Side-chain replacements in a nanobody designed against a chalcone isomerase domain-containing protein

The target was a chalcone isomerase domain-containing protein from the Elliptochloris clade, represented by this sequence: MFRTSEDCKVTAEKEAKTGTQFPGTFCHLRKKDCPSIVGVGARAKRLLGVKNVDVYALGLYVDSAAVKEKVAPKYRDQAPGALSDSQQLLDEVACCNEVEKTLRIVVTSGLVNQSRFTKGIRESLTQPLQKAGALQPLDDFEARFAGAEFHKGMEVAFSNTRSGGLALRIGGKDAGVVDSQKFTDAFFGLYMGADPVSKDGRSSIARGLATLVAQP

The starting binder was a nanobody, numbered here sequentially along its chain: QVQLQESGGGSVQAGGSLKLSCAASGRIGIIEEMGWFRQAPGQDREFVATIYTGGETYYADSVKGRFTISRDNAKNTGYLQMNSLKPEDTAVYYCAAEVKFNLFSPKEEIYWGQGTQVTVSS

The predicted pose of the binder on its target:
């Protein structure tokens, strides 16, 4: 007798610093068989380098079946501990359009407002996008936040599309798609790349992906 | 390239009030965060209060309700109003400022003043 996939339900995760709950699955682009949580973290700010303030919580969800089908075969023969901090695995998942992934941000501080959000993305992504010759998506991204009023508890979700865009849901409202592969890759690179916004978040995601790819 | 100068320190009896000022100068651009720290003899430097460009404030529990932080962005100057002072508030008070804050980057650029003495007698 063997266990079925229903015996391995995905459990919600709590981000420890903020206490923010992240459901075990999250539906942005689809209505069922939705992506499953693989890691959580917080963007923390040191108040003048001394005291931490948690600015927002984040969770990454991935299509587990797609990871097992499209990514895991490349890693099946690797030693168990080797994948738990693998930048190569993180990059493979981050850049694979066939793996639907959703970054869910939950605002935890009044430091998050529209101006800081949009200017921060522009500041962080201008150089990588300039090298790629793809600056127009920055204007498109910013425009989708017009009229957004940030508050504690507000949710912002970002999902890649199969065609290489970044779909946005701002405060529960569909905000369309930024149609740029390079922008989408750079965006996920902020969290899954070598210089992540949240070191603990990247580590959590890496461990979750390693666990996932180790499954049959 | 940013200099911070504190003023307004001094001696006061318990229950009294003082107002500290911190003037920023140099090639400062926008100061995202200004704050106050204090250090009593033989102790580690302790966070007191901070204020962001948008007016958001944070206080240490030990001063909440007694101290009020504010800033004048046009003058690049921060203020700390200290009321109901206690002998335990005796310390050198340091101003600090952060000139770069990005929700999507962990980098921080922080500058410190030289400190001003506050003495609260019983």
């Amino acid at each position: 007798m063997f266990r079925t996939s229903e015996d391995c339900k995905v459990t919600a995760e709590k981000e420890a610093k903020t206490g923010t709950q992240f459901p075990g699955t999250f539906c942005h682009l689809r209505k069922k068989d939705c992506p499953s949580i693989v890691g959580v973290g917080a963007r923390a700010k040191r108040l003048l380098g001394v005291k931490n303030v948690d600015v927002y919580a984040l969770g990454l969800y991935v299509d587990s079946a797609a990871v097992k089908e499209k990514v895991a075969p490349k890693y099946r023969d690797q030693a168990p501990g080797a994948l738990s901090d693998s930048q190569q695995l993180l990059d493979e998942v981050a850049c694979c359009n066939e793996v639907e992934k959703t970054l869910r941000i939950v605002v935890t501080s009044g430091l998050v407002n529209q101006s800081r959000f949009t200017k921060g993305i522009r500041e962080s992504l201008t150089q990588p996008l300039q090298k790629a010759g793809a600056l127009q998506p920055l204007d498109d991204f910013e425009a989708r936040f017009a009229g957004a009023e940030f508050h504690k508890g507000m949710e912002v979700a970002f999902s890649n599309t199969r065609s290489g865009g970044l779909a946005l849901r701002i405060g529960g409202k569909d905000a369309g798609v930024v149609d740029s592969q390079k922008f989408t890759d750079a965006f996920f690179g902020l969290y899954m790349g070598a210089d992540p916004v949240s070191k603990d978040g990247r580590s959590s995601i890496a461990r979750g992906l390693a666990t996932l790819v180790a499954q049959p | 390239q940013v200099q911070l100068q504190e003023s307004g320190g001094g001696s006061v009896q318990a229950g009294g009030s003082l107002k500290l000022s911190c003037a920023a100068s140099g090639r400062i651009g926008i100061i995202e965060e200004m704050g106050w720290f204090r250090q009593a003899p033989g102790q580690d430097r302790e966070f007191v209060a901070t204020i962001y460009t948008g007016g958001e404030t944070y206080y240490a529990d030990s001063v909440k309700g007694r101290f009020t932080i504010s800033r004048d962005n046009a003058k690049n100057t921060g203020y700390l109003q200290m009321n109901s002072l206690k002998p335990e508030d005796t310390a050198v008070y340091y101003c600090a400022a952060e000139v770069k804050f990005n929700l999507f980057s962990p980098k921080e650029e922080i500058y410190w003043g030289q400190g001003t003495q506050v003495t609260v007698s019983s």

All structures were modelled, and every statement about binding is a prediction drawn from those models, not a measurement.

The first variant, N102Y/L103G, altered the binder's CDR3. N102 hydrogen-bonded to target R43, G120, E123 and S124, while L103 lay against V112, R116 and F117 and made backbone hydrogen bonds to R43 and Y56. With these replacements, engagement with the target was predicted to be severely impaired, and the starting design remained the incumbent. The variant could not be placed reliably on the target. Glycine probably left a hydrophobic gap, and tyrosine may have been too large for the asparagine's site, but their effects could not be separated.

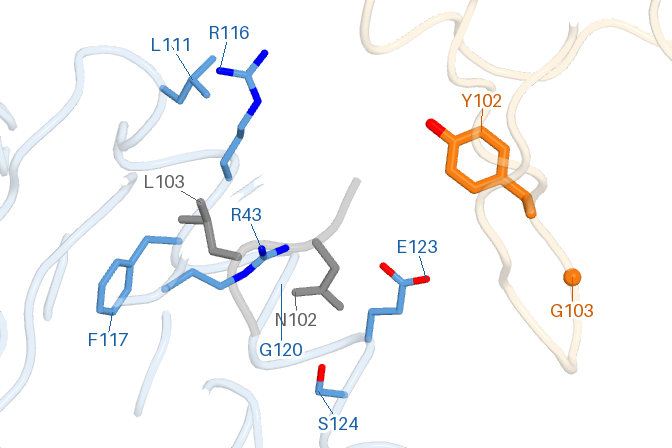
N102Y/L103G laid onto the incumbent's pose near target R43, F117 and S124, with old side chains gray, new ones orange and target residues blue. Only one of the repeated predictions is pictured each time, with dashes for its possible hydrogen bonds; some don't hold up in repeat predictions, and the text doesn't count them.

The binder was next altered by G54Q, at a CDR2 glycine that only grazed target R116. Its modelled grip stayed about as it was, and the replacement was not kept. The glutamine also just brushed R116, so the added amide apparently found no useful partner in this design.

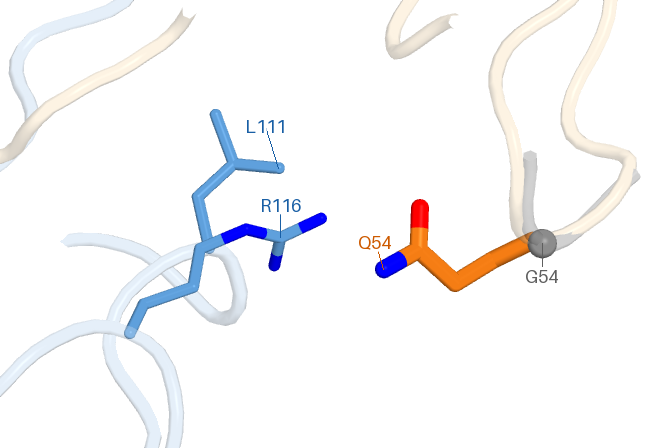
G54Q beside target L111 and R116, with the old binder laid onto the new pose.

Y52F/I110N changed a CDR2 tyrosine that rested on target K45, L47 and L111, and a CDR3 isoleucine that rested on L48. The predicted consequence for complex formation was a large gain, and this variant became the incumbent. F52 kept the tyrosine's partners, N110 made only glancing contact with L48 and G49, and binder E108 now lay against target R46. Removing a hydroxyl may have made the ring easier to bury between leucines, or the change at 110 may have let CDR3 settle differently. Neither replacement was tested alone.

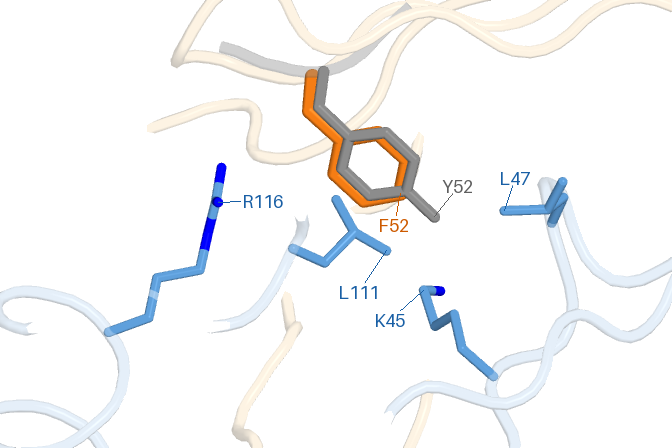
Y52F among target K45, L47, L111 and R116.

Y58F removed the hydroxyl from another CDR2 tyrosine, which touched target L47, V53 and L111 and hydrogen-bonded to S109. Against the incumbent, it was predicted to make the nanobody a better binder, and it was carried forward. F58 stayed on L47 and L111, although the S109 bond and the V53 contact were lost. A hydrogen bond must repay the cost of stripping water from its partners, and on this largely nonpolar patch it may not have done so.

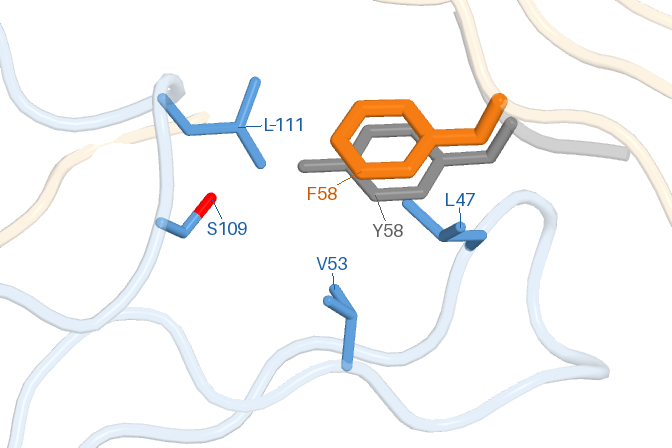
Y58F with target L47, V53, S109 and L111.

K100T replaced a CDR3 lysine that had no lasting contact with the target. The variant was expected to bind more weakly than the incumbent and was set aside. T100 had no lasting contact either, but the binder's framework residue F47 lost its hold on target L48. The contacts at position 100 did not explain the result, though an indirect effect on loop shape was possible.

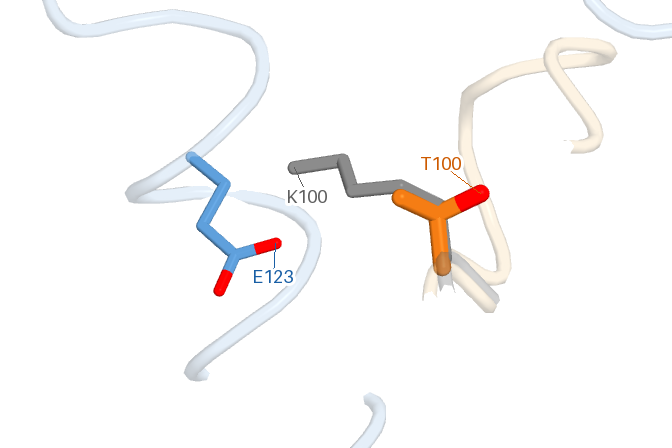
K100T shown with target E123.

T50R put a long, charged side chain in place of a CDR2 threonine that sat against target L47 and L48. In silico, it lowered affinity sharply, and the incumbent stood. R50 found no stable partner, and binder E33 lost its salt bridge to K45, its contact with L47 and its hydrogen bond to the L48 backbone. Binder F37 and N110 gained contact with L48, evidently without compensating. Arginine probably did not fit beside the leucines and disturbed its neighbours.

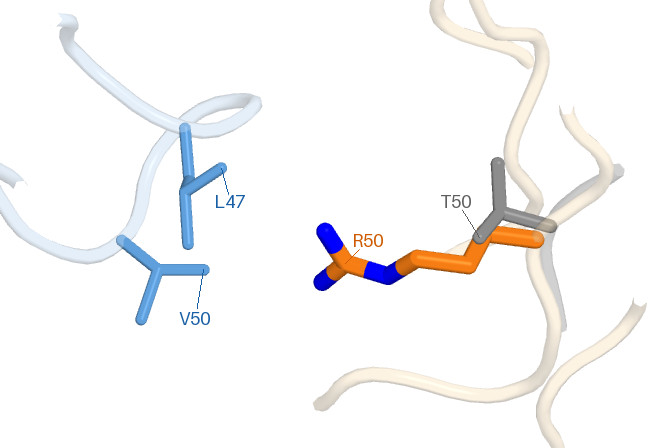
T50R near target L47 and V50, with the old binder laid onto the new pose.

N102P removed the CDR3 asparagine that lay against target G120 and hydrogen-bonded to R43, S124 and the G120 backbone. With proline there, the binder's predicted engagement was greatly impaired, and the variant was dropped. P102 kept the backbone bond to R43 and touched K45, but lost G120 and S124. The salt bridges from binder E56 to R116 and from binder E108 to R46 also disappeared, although binder E32 gained one to R116. The small amide seemed to anchor the loop against the target helix in a way that proline could not.

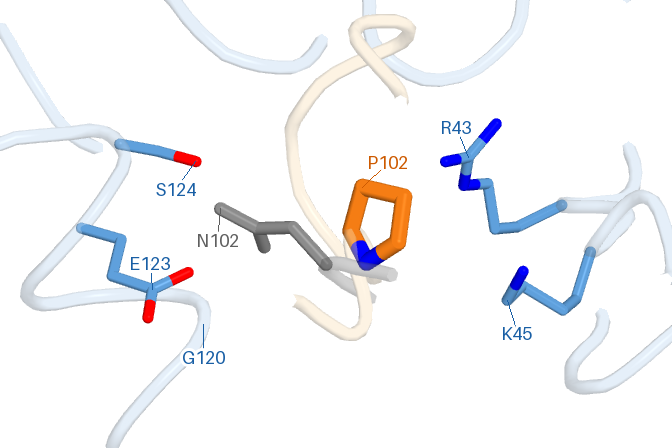
N102P with target R43, K45, G120, E123 and S124.

The binder was then altered by S105E/E108Q in CDR3. S105 made a backbone hydrogen bond to target R43, and E108 held R46 through a salt bridge and a hydrogen bond to its backbone. The computed grip was much loosened, so neither replacement was retained. No dependable model of the complex emerged. Glutamine could not supply the charge that paired with R46, and glutamate may have crowded position 105, but either could have been responsible.

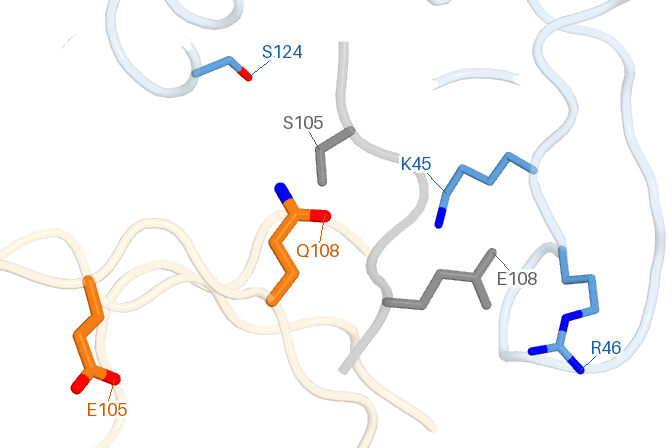
S105E/E108Q laid onto the incumbent's pose beside target K45, R46 and S124.

F101E/F104H exchanged both CDR3 phenylalanines for polar residues. F101 had lain against target K45, L111 and R116, while F104 nestled among F117, G120, I121, L190 and Y191 and made a backbone hydrogen bond to S124. For complex formation, the prediction was a heavy loss, and the incumbent was unchanged. The binding geometry was too uncertain to assign contacts. Both sites probably rewarded burial of a nonpolar ring, for which glutamate and histidine would be poor substitutes.

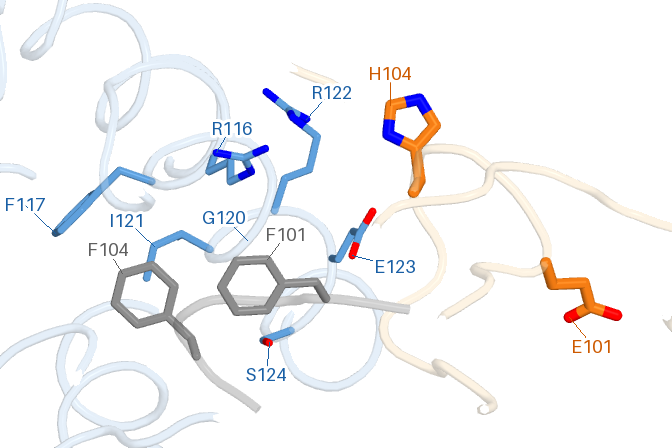
F101E/F104H laid onto the incumbent's pose near target R116, F117, G120 and I121.

F101I/P106R replaced the ring that contacted target K45, L111 and R116, together with a CDR3 proline that skimmed R43, D195, P196 and V197. Against the incumbent, the pair was predicted to leave a far poorer binder and was not adopted. I101 retained only K45, and binder L103 lost target F117. R106 formed a salt bridge with D195, hydrogen-bonded to the P196 backbone and lay against V197 and the like-charged K199. The lost aromatic packing was a plausible cause, although this variant did not isolate it.

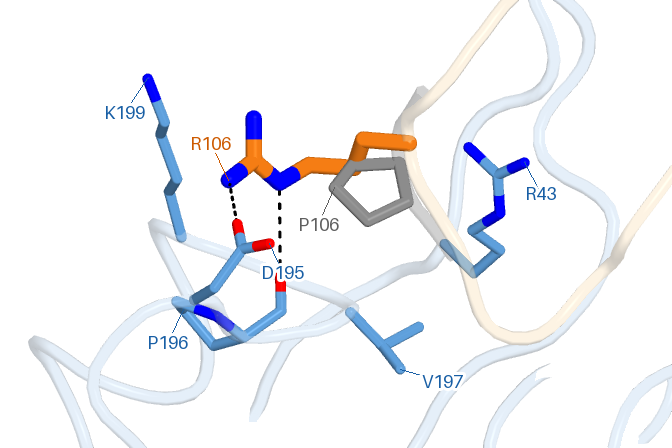
P106R with target R43, D195, P196, V197 and K199.

E108W replaced the CDR3 glutamate that engaged both the charge and the backbone of target R46. This variant was expected to show much weaker binding than the incumbent and was discarded. The tryptophan spread over R43, K45 and R46, and binder E32 gained a salt bridge to R116, but both polar links to R46 were gone. On this basic strand, complementary charge appeared to be worth more than broader contact.

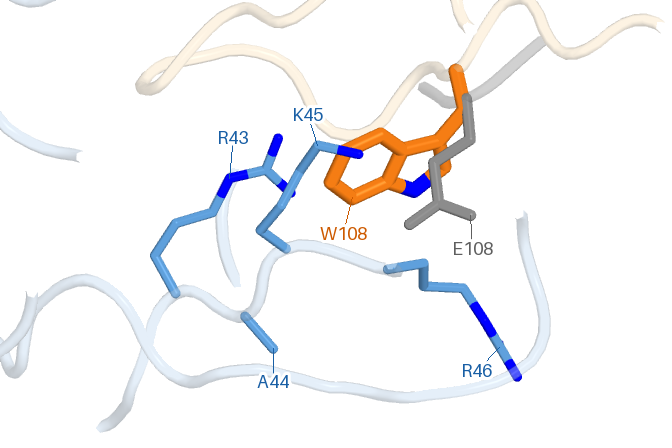
E108W against target R43, A44, K45 and R46.

E98W made the same exchange at the CDR3 glutamate that paired with target K45. Computed affinity fell steeply, and the incumbent was kept. W98 touched K45, R46 and L48 but could form no salt bridge, and binder E108 lost both of its polar links to R46. The bulky ring probably cost one ion pair directly and another by displacing the loop.

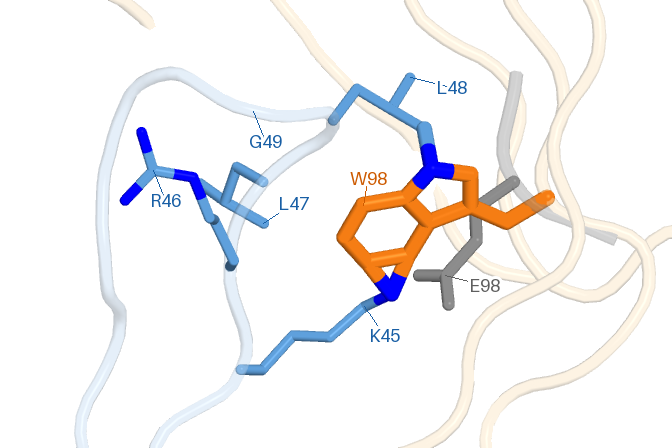
E98W alongside target K45, R46, L47, L48 and G49.

T50M offered a longer, nonpolar side chain where the CDR2 threonine met target L47 and L48. Once the binder took it on, engagement was predicted to be badly impaired, so threonine stayed. M50 still touched both leucines, but binder E33, F47 and E56 lost their packing against L47, L48 and L111, respectively. New contacts, including a salt bridge from binder E108 to K45, did not make up the difference. Together with T50R, this suggested that size limited the position, whatever the charge.

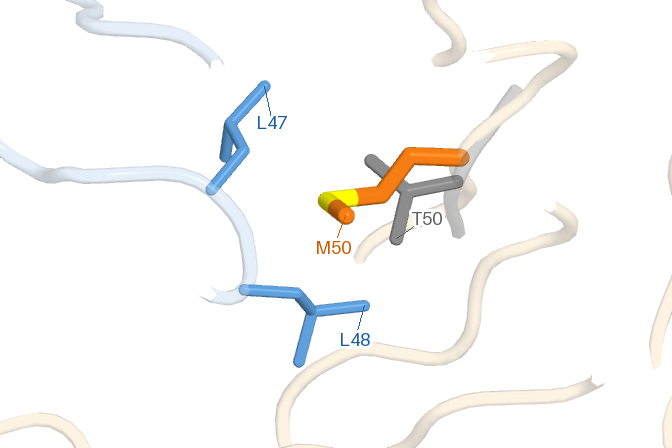
T50M beside target L47 and L48.

The binder was also altered by E33M/A97M. In CDR1, E33 formed a salt bridge with target K45, touched L47 and L48 and hydrogen-bonded to the L48 backbone, whereas A97 in CDR3 scarcely reached L48. The modelled grip loosened greatly, and the pair was rejected. M33 kept the leucine contacts without the polar ones, M97 remained marginal, and binder F47 and T50 lost L48. The missing carboxylate was a likely cause, though added bulk at 97 could have contributed.

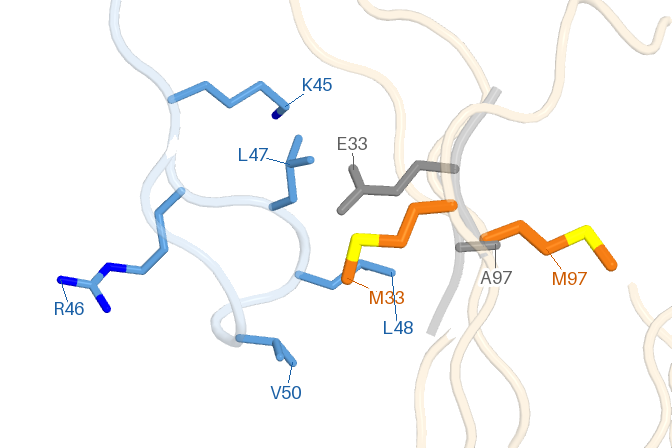
E33M/A97M with target K45, R46, L47, L48 and V50.

G35R/F104L changed a CDR1 glycine at the fringe of target L48 and the phenylalanine seated among F117, G120, I121, L190 and Y191. The predicted effect on complex formation was a large loss, leaving the incumbent in place. The variant had no trustworthy position on the target, so its contacts were unknown. Leucine may have underfilled the phenylalanine's site, arginine may have lacked room at 35, or both.

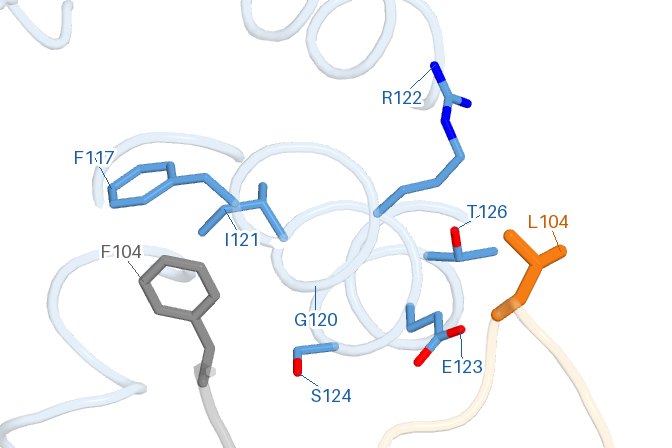
F104L laid onto the incumbent's pose near target F117, G120, I121 and S124.

F58Y/S105V restored the hydroxyl to the ring lying on target L47 and L111, and replaced the serine whose backbone bonded to R43. The variant was expected to bind more weakly than the incumbent and was not taken further. Y58 regained V53 and the hydrogen bond to S109, V105 kept the R43 bond, and binder F104 lost its backbone bond to S124. The result agreed with the earlier preference for phenylalanine at 58, although valine may have shared in the loss.

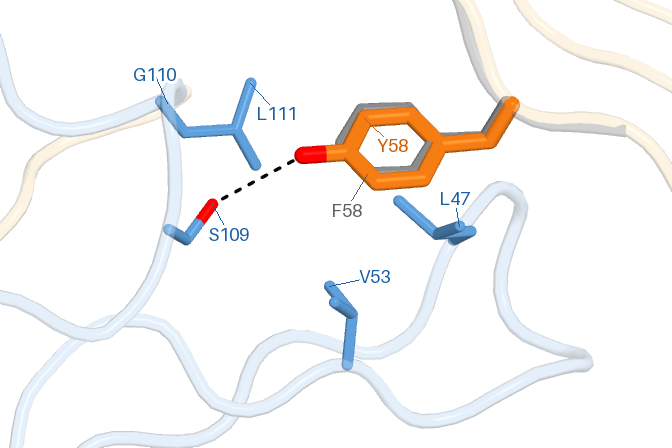
F58Y with target L47, V53, S109, G110 and L111.

G54Q/P106R combined two replacements seen before, at the glycine that grazed target R116 and the proline that skimmed R43, D195, P196 and V197. In silico, the pair raised affinity, and the variant became the incumbent. Q54 now hydrogen-bonded to target N113 and S115. R106 again paired with D195, bonded to the P196 backbone and lay against V197 and the positively charged K199. These additions apparently outweighed the nearby like charge and the loss of hydrogen bonds from binder F104 to S124 and from binder E108 to R46. Neither replacement could be credited alone, but the result pointed to F101I as the likelier liability in F101I/P106R.

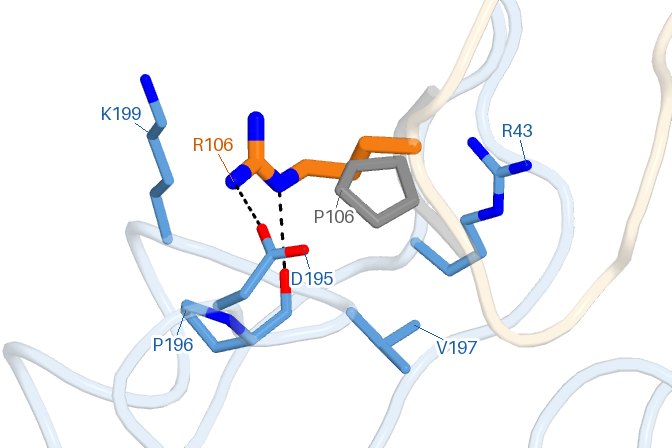
P106R among target R43, D195, P196, V197 and K199.

The best design overall carried Y52F/G54Q/Y58F/P106R/I110N and was predicted to bind far better than the starting nanobody, through a confidently modelled interface. Its sequence was: QVQLQESGGGSVQAGGSLKLSCAASGRIGIIEEMGWFRQAPGQDREFVATIFTQGETFYADSVKGRFTISRDNAKNTGYLQMNSLKPEDTAVYYCAAEVKFNLFSRKEENYWGQGTQVTVSS

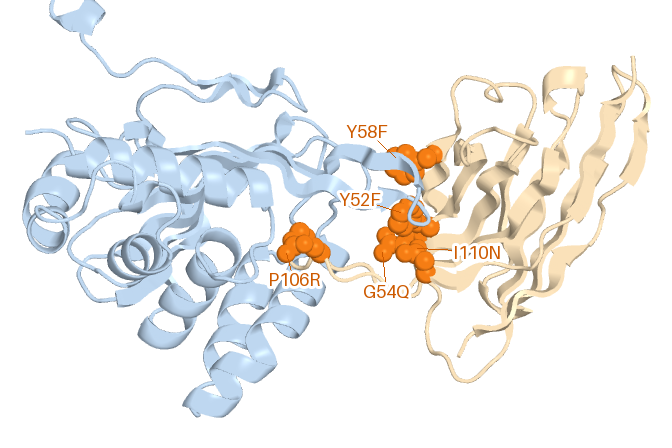
The whole final complex, with the target pale blue, the binder pale orange and the side chains that differ from the start as orange spheres.

Taken together, the predictions favored a binder that covered the target's nonpolar surfaces while matching the charges around them. In CDR3, they favored an aromatic F101 against target K45, L111 and R116, a small polar N102 against G120 and S124, and hydrophobic L103 and F104 around F117. Of these, only position 102 was varied alone. In CDR2, phenylalanine suited the patch formed by target L47 and L111, as was shown directly at 58 and only in company with I110N at 52. Position 50 was best left as a compact threonine.

The favored charges were acidic at binder positions 33 and 98, facing target K45, and at 108, facing R46. Binder E56 also paired with R116 but was never varied. At the margins, Q54 and R106 were favored as a pair, reaching target N113, S115 and D195. The predictions argued against long side chains at 50, tryptophan in place of the salt-bridging glutamates, and replacements within the stretch from 101 to 104. New contacts generally failed to improve predicted binding when they came at the expense of these central ones.